User: The target is bacterial VacJ.

Target sequence: MKSIILFMHTINRSIAIIRPKQPFVDWANQLPDTEWKSSLDDFKTDCLAVLIPEYDTDEGAVGYINEIYEDIFIEKLFGWCTEEAWFPQDRTNEMFWEWFEVELHSIVMDSSAEPIVE

Starting binder: MHESLNNLAKALKKGDPESLQVARDFMKHVGLSDEDYQEHVALAKSGASVHEVMKKLEELFDENGVGKRPVVPHDYGLKMKALL

Computed backbone of the complex, before any changes:
């Protein structure tokens, strides 16, 4: 008799949740031609989730984030503005950590039997 | 851009008058036609998932060069997010 197999499976990825901090909100509020003023609360839900390689230590995960931070930064900026001339032009690693919090979670489970697709 | 497209797709799926008006205004502002808007409203009503609507919007934006234009005010994305 076979054991009942649960459909919850861990995957070989961890996850980073990208949470804006006040400098990002201030930038968005200073964009030309806006009628809307945001608060940090407007960005607390439905944050960008980025699958990352599994990590052994938080330092290793931060190291990986530091390798890809500009891609994340650009993704966040383009989410709210398509005019690249209005982006911060010197997108340093230090600025990334000032503008965003990265919430790391090591275990990701997939509860679907369906293949992941684009 | 992905977050803006996702919020637009969610607004079309939500389908209440306020969400639809903001979605319509956003699409018009970025230079898309009312026919494009109506087509994607119809797609959302047909039972397509948020993800499926988002991918169609991505194709539409790409075909029309949205995101390569000089100015797109960000506030429509924030208006849509506030409604969701």

Reply: All structures and outcomes here come from computation, not from experiment.

User: Is it true that Glu3Tyr would leave binding to the target unaffected?

Reply: No, binding is predicted to drop. Glu3, in the binder's first helix, lies against target Lys76 and forms a salt bridge with it. Tyrosine has no charge to continue that pairing, a plausible cause, although the variant cannot be placed reliably enough to read its contacts. The starting design remains the reference.

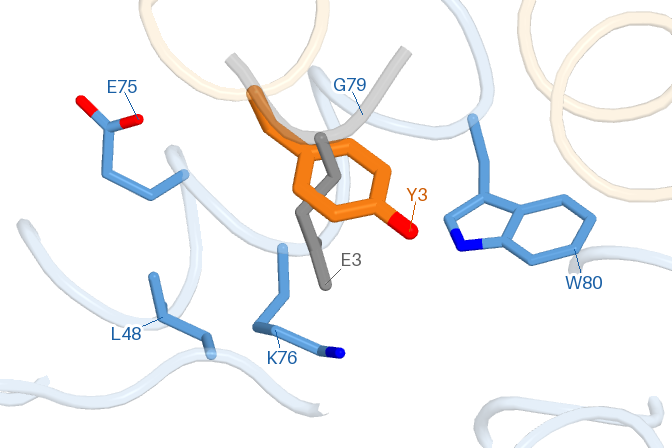
Glu3Tyr near target Glu75 and Lys76, with the old side chain gray, the new one orange and target residues blue. Throughout, dashed lines are the polar contacts of just the one model drawn; the discussion ignores those that don't recur across predictions.

User: I'm worried Gly77Met might wreck binding. Should I be?

Reply: No, it should enhance it. Gly77, in the binder's fifth helix, only grazes target Trp80, whereas methionine packs against it, probably filling space that glycine leaves empty. Binder Pro70 and Val71 also gain contacts with target Glu83 and Thr82, respectively, though some polar links elsewhere disappear. This variant becomes the reference.

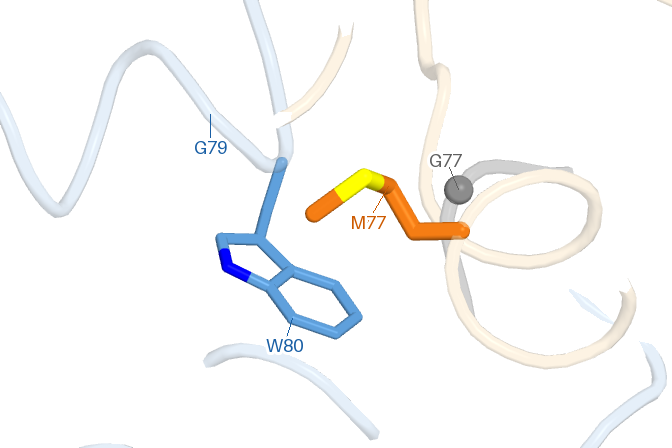
Gly77Met beside target Gly79 and Trp80.

User: Give me a call on Lys55Glu: keep, cut, or indifferent?

Reply: Cut; predicted binding worsens. Either residue, in the binder's fourth helix, makes only marginal contact with target Glu118. Placing a negative charge near that acid may be unfavorable, but so faint a contact makes this explanation tentative.

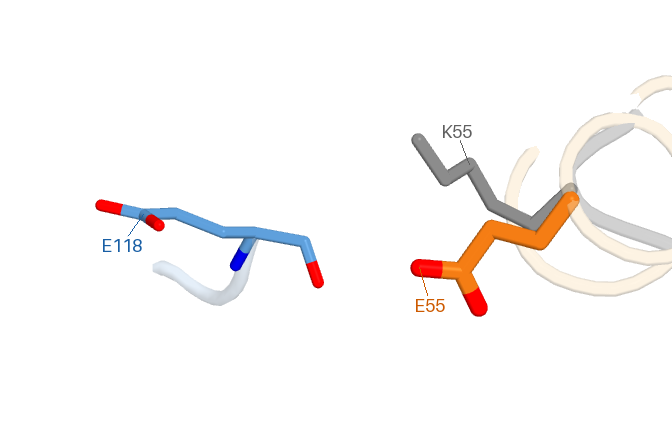
Lys55Glu near target Glu118.

User: Would Asp75Lys be a step backward for this binder?

Reply: Yes, modelled binding worsens. Asp75, in the binder's fifth helix, rests on target Thr34 and hydrogen-bonds to the backbone of Glu35 and Trp36. Lysine gives that up and merely brushes target Asp33. A positive charge might seem suited to this acidic loop, but aspartate's backbone bonds apparently matter more.

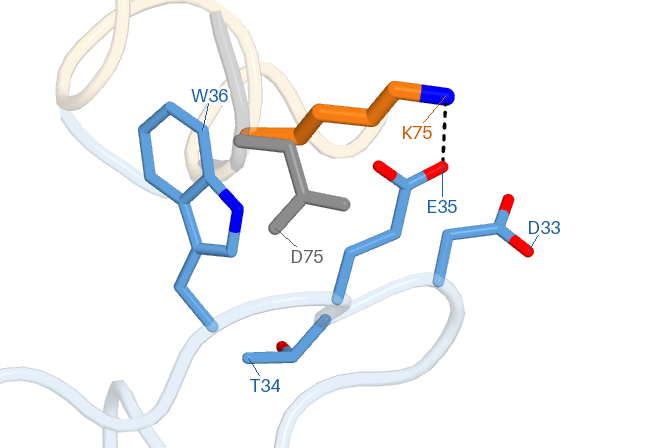
Asp75Lys at the target loop from Asp33 to Trp36.

User: Does Val66Gln do anything to binding at all?

Reply: Yes, it is expected to weaken it. Val66, in a binder loop, lightly touches target Thr82, and glutamine makes no lasting target contact. That small difference does not really explain the result.

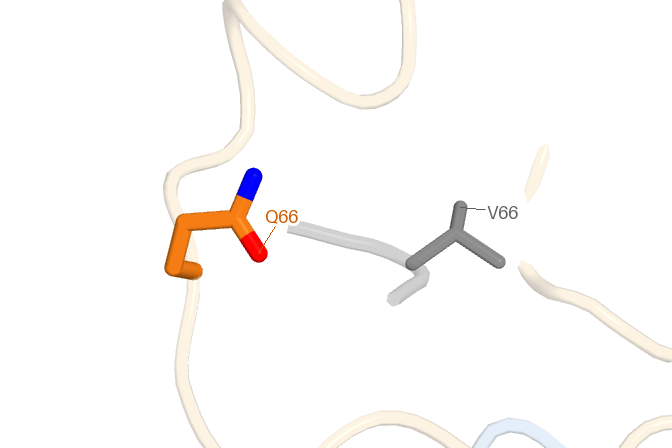
Val66Gln, with the old binder overlaid on the new pose and no target residue close enough to draw.

User: Could Lys81Asp give the binder a tighter hold on the target?

Reply: No, the prediction is a looser hold. In the reference, Lys81 of the binder's fifth helix skims target Asp42, Thr45 and Trp80. Aspartate no longer reaches Thr45 and brings a negative charge near Asp42, which may repel it. Binder His74 also loses its packing with target Leu31.

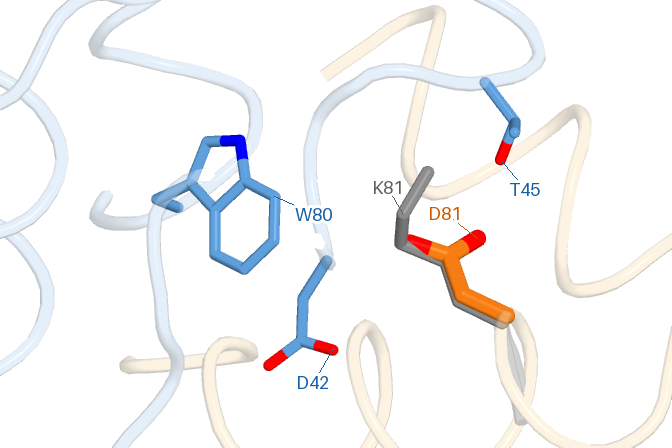
Lys81Asp near target Asp42, Thr45 and Trp80.

User: Is it true that Asn7Lys would make no difference to binding?

Reply: No, binding is predicted to rise. Asn7, in the binder's first helix, hardly reaches target Asp46, while the longer, positive lysine forms a salt bridge with it. That pairing likely helps offset the contacts binder His74 loses with target Ala28 and Leu31. The reference now carries Asn7Lys+Gly77Met.

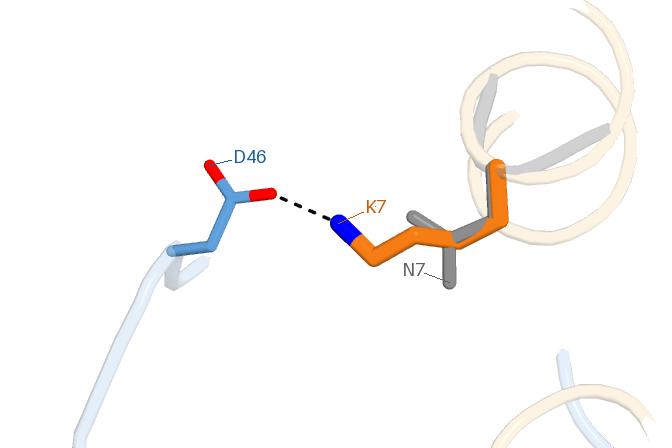
Asn7Lys beside target Asp46.

User: Should I worry that Pro73Thr might wreck binding?

Reply: No, the predictions leave binding about where it was. Pro73, at the start of the binder's fifth helix, packs against target Trp80. Threonine instead hydrogen-bonds to the backbone of target Gly79 and Trp80, including a bond from its own main chain. The new bonds seem to roughly balance the lost packing, and the reference keeps proline.

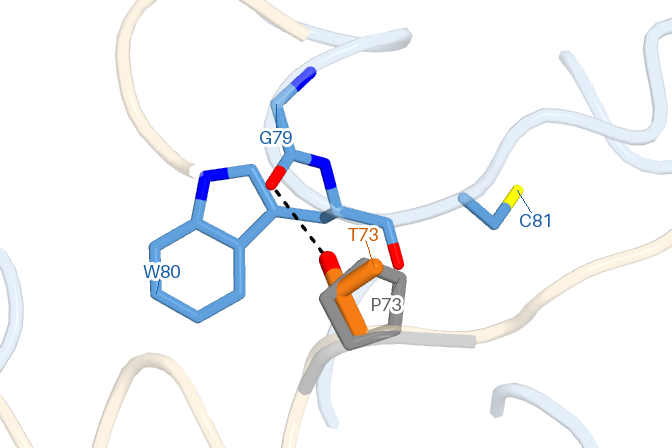
Pro73Thr beside target Gly79, Trp80 and Cys81.

User: What is your call on Glu3Leu: keep, cut, or indifferent?

Reply: Cut; computed binding worsens sharply. Leucine cannot reproduce the salt bridge between binder Glu3 and target Lys76, and as with tyrosine, the modelled pose is too uncertain to interpret. Both uncharged replacements fare poorly, which suggests the negative charge matters here.

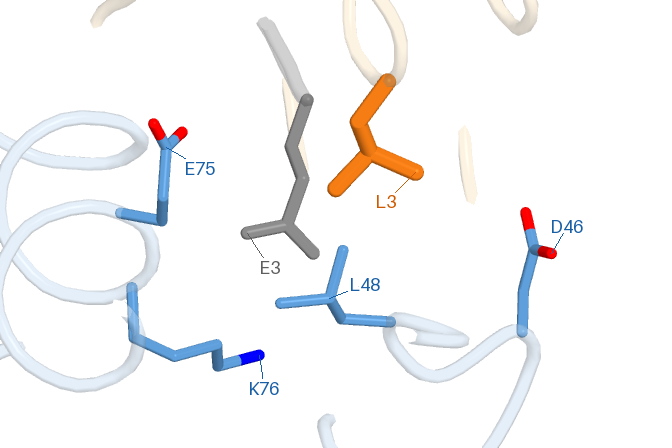
Glu3Leu near target Asp46, Leu48, Glu75 and Lys76.

User: Would His74Trp set this binder back?

Reply: Yes, predicted binding is far worse. His74, in the binder's fifth helix, nestles against target Ala28, Thr34 and Trp80 and hydrogen-bonds to Asn29. Tryptophan keeps that packing and extends to target Ser38 and Phe43, but loses the hydrogen bond. Binder Leu78 also loses contact with target Ser38 and Asp42, so the larger ring may be crowding out its neighbor.

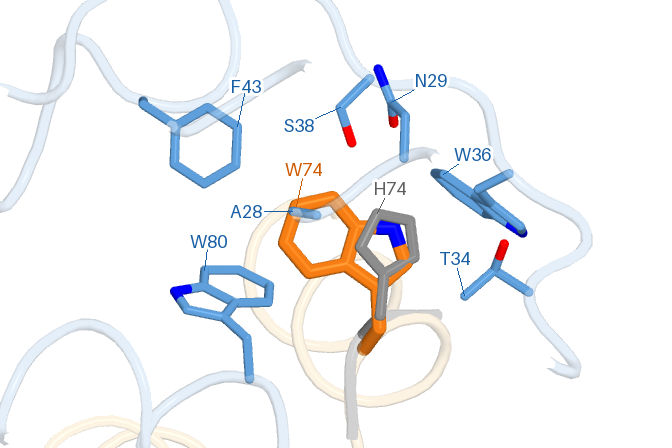
His74Trp among target Ala28, Asn29, Thr34, Ser38, Phe43 and Trp80.

User: Does Arg69Gly affect binding at all?

Reply: Yes, it weakens it in the model. This binder loop position hydrogen-bonds to target Thr82 through its backbone, and glycine preserves that bond, so the contacts do not account for the drop. Glycine might make the loop too flexible, but that is conjecture.

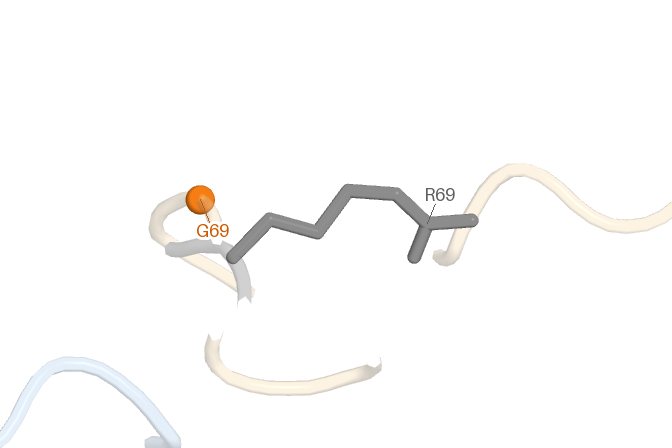
Arg69Gly, with no target residue near enough to be drawn.

User: Could Met1Ile tighten the binder's hold?

Reply: No, a looser hold is expected. Met1, at the binder's N-terminus, lies against target Phe78 and Thr82. Isoleucine makes only glancing contact with these and with target Glu75 and Gly79. It is also hydrophobic, but its shorter, branched shape probably fits less well.

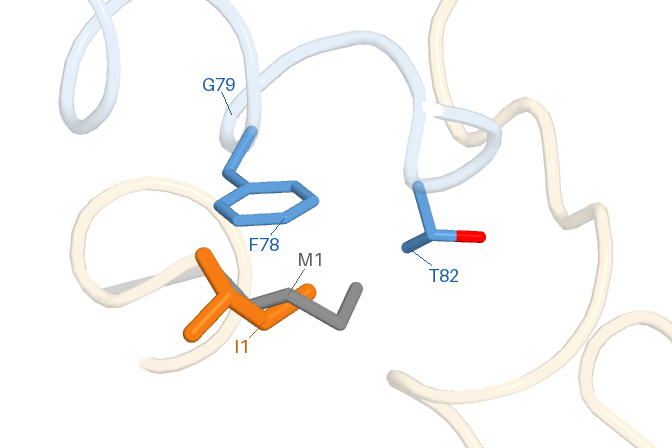
Met1Ile near target Phe78, Gly79 and Thr82.

User: Is it true that Met1Asn would leave binding unchanged?

Reply: No, predicted binding drops steeply. Asparagine loses methionine's packing, only brushing target Glu75, Phe78 and Gly79 and missing Thr82 altogether. Taken with isoleucine, this suggests that both reach and nonpolar character count, and asparagine offers neither.

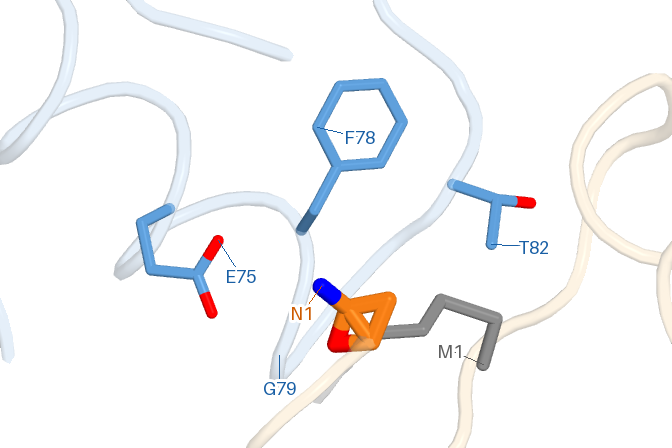
Met1Asn near target Glu75, Phe78, Gly79 and Thr82.

User: I'm worried Lys7Met might wreck binding. Should I be?

Reply: Yes, binding is predicted to worsen. The salt bridge from binder Lys7 to target Asp46 gives way to a faint touch. Methionine is nearly as long as lysine but, like the original asparagine, is neutral, so charge appears to be what this position contributes.

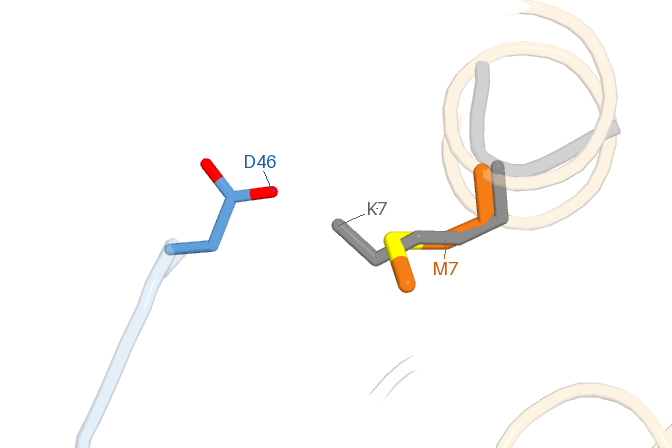
Lys7Met beside target Asp46.

User: Give me a call on Pro73Phe: keep, cut, or indifferent?

Reply: Keep; predicted binding improves greatly. Binder Pro73 packs only on target Trp80, while phenylalanine spreads across Trp80, Cys81 and Thr82. It also makes a main-chain hydrogen bond to Trp80, which proline, lacking a backbone NH, cannot donate. Threonine gained such a bond without an overall benefit, so the added aromatic packing is the likelier reason.

Nearby, binder Val72 gains contact with target Pro32, while binder Met1 and Val71 lose packing with target Phe78 and Thr82, respectively. This variant becomes the reference.

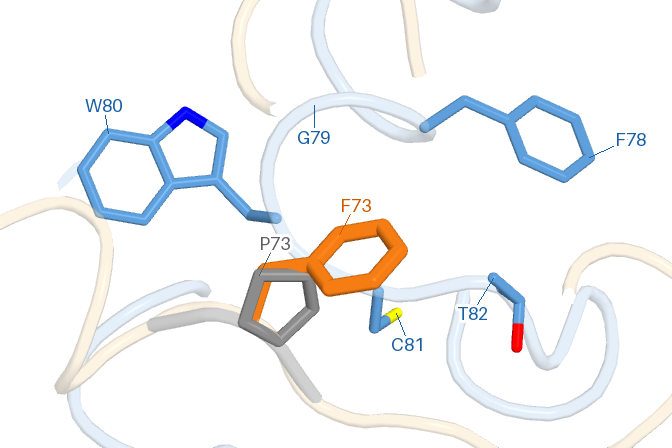
Pro73Phe beside target Trp80, Cys81 and Thr82.

User: Would Val72Ser be a step backward?

Reply: No, the prediction is more like standing still. Val72, in the loop before the binder's fifth helix, packs against target Leu31, Pro32 and Trp86. The smaller, polar serine only skims these, along with target Trp80 and Cys81. The contacts do not show why losing that packing costs so little. The reference keeps valine.

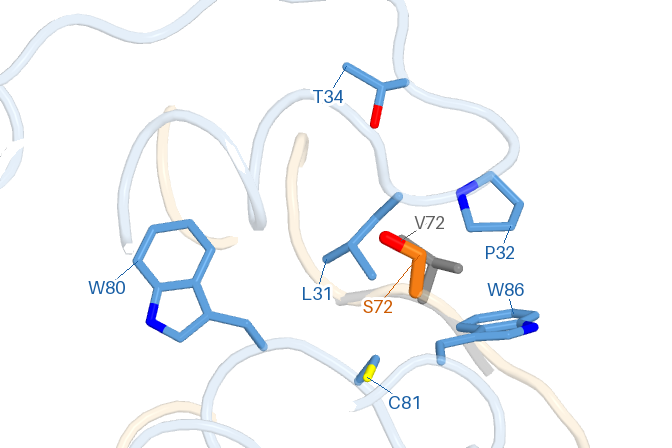
Val72Ser near target Leu31, Pro32 and Trp86.

User: Which design comes out best overall?

Reply: The one carrying Asn7Lys+Pro73Phe+Gly77Met. It is predicted to bind far better than the starting design, and its interface is modelled with confidence.

Final binder: MHESLNKLAKALKKGDPESLQVARDFMKHVGLSDEDYQEHVALAKSGASVHEVMKKLEELFDENGVGKRPVVFHDYMLKMKALL

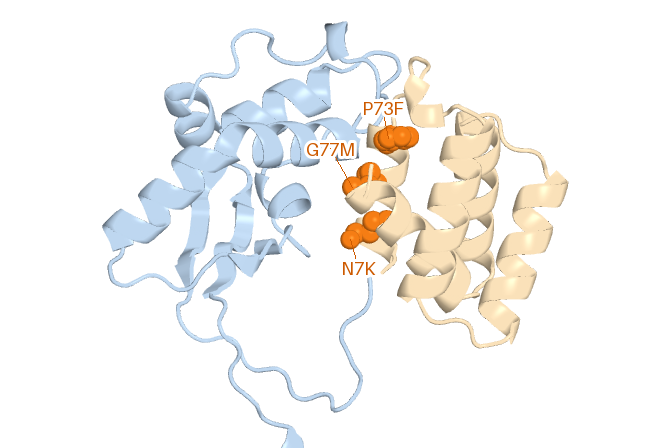
The whole final complex, with the target pale blue, the binder pale orange and side chains that differ from the start as orange spheres.

User: What does this target want from a binder?

Reply: The predictions favor close packing around target Trp80 by the binder's fifth helix: an aromatic ring at position 73 that also covers target Cys81 and Thr82, and methionine at 77, alongside Leu78. The same helix does best with His74, hydrogen-bonded to target Asn29, and Asp75, bonded to the backbone of target Glu35 and Trp36.

On the binder's first helix, they favor complementary charges, with Glu3 facing target Lys76 and Lys7 joining Lys10 at target Asp46. A long, flexible, nonpolar side chain suits binder position 1.

They argue against uncharged residues at binder positions 3 and 7, shorter ones at 1, tryptophan at 74, lysine at 75, and acids at 55 or 81, where target acids lie nearby. Binder Val66 and Arg69 are also best retained, for less clear reasons, while position 72 tolerates serine.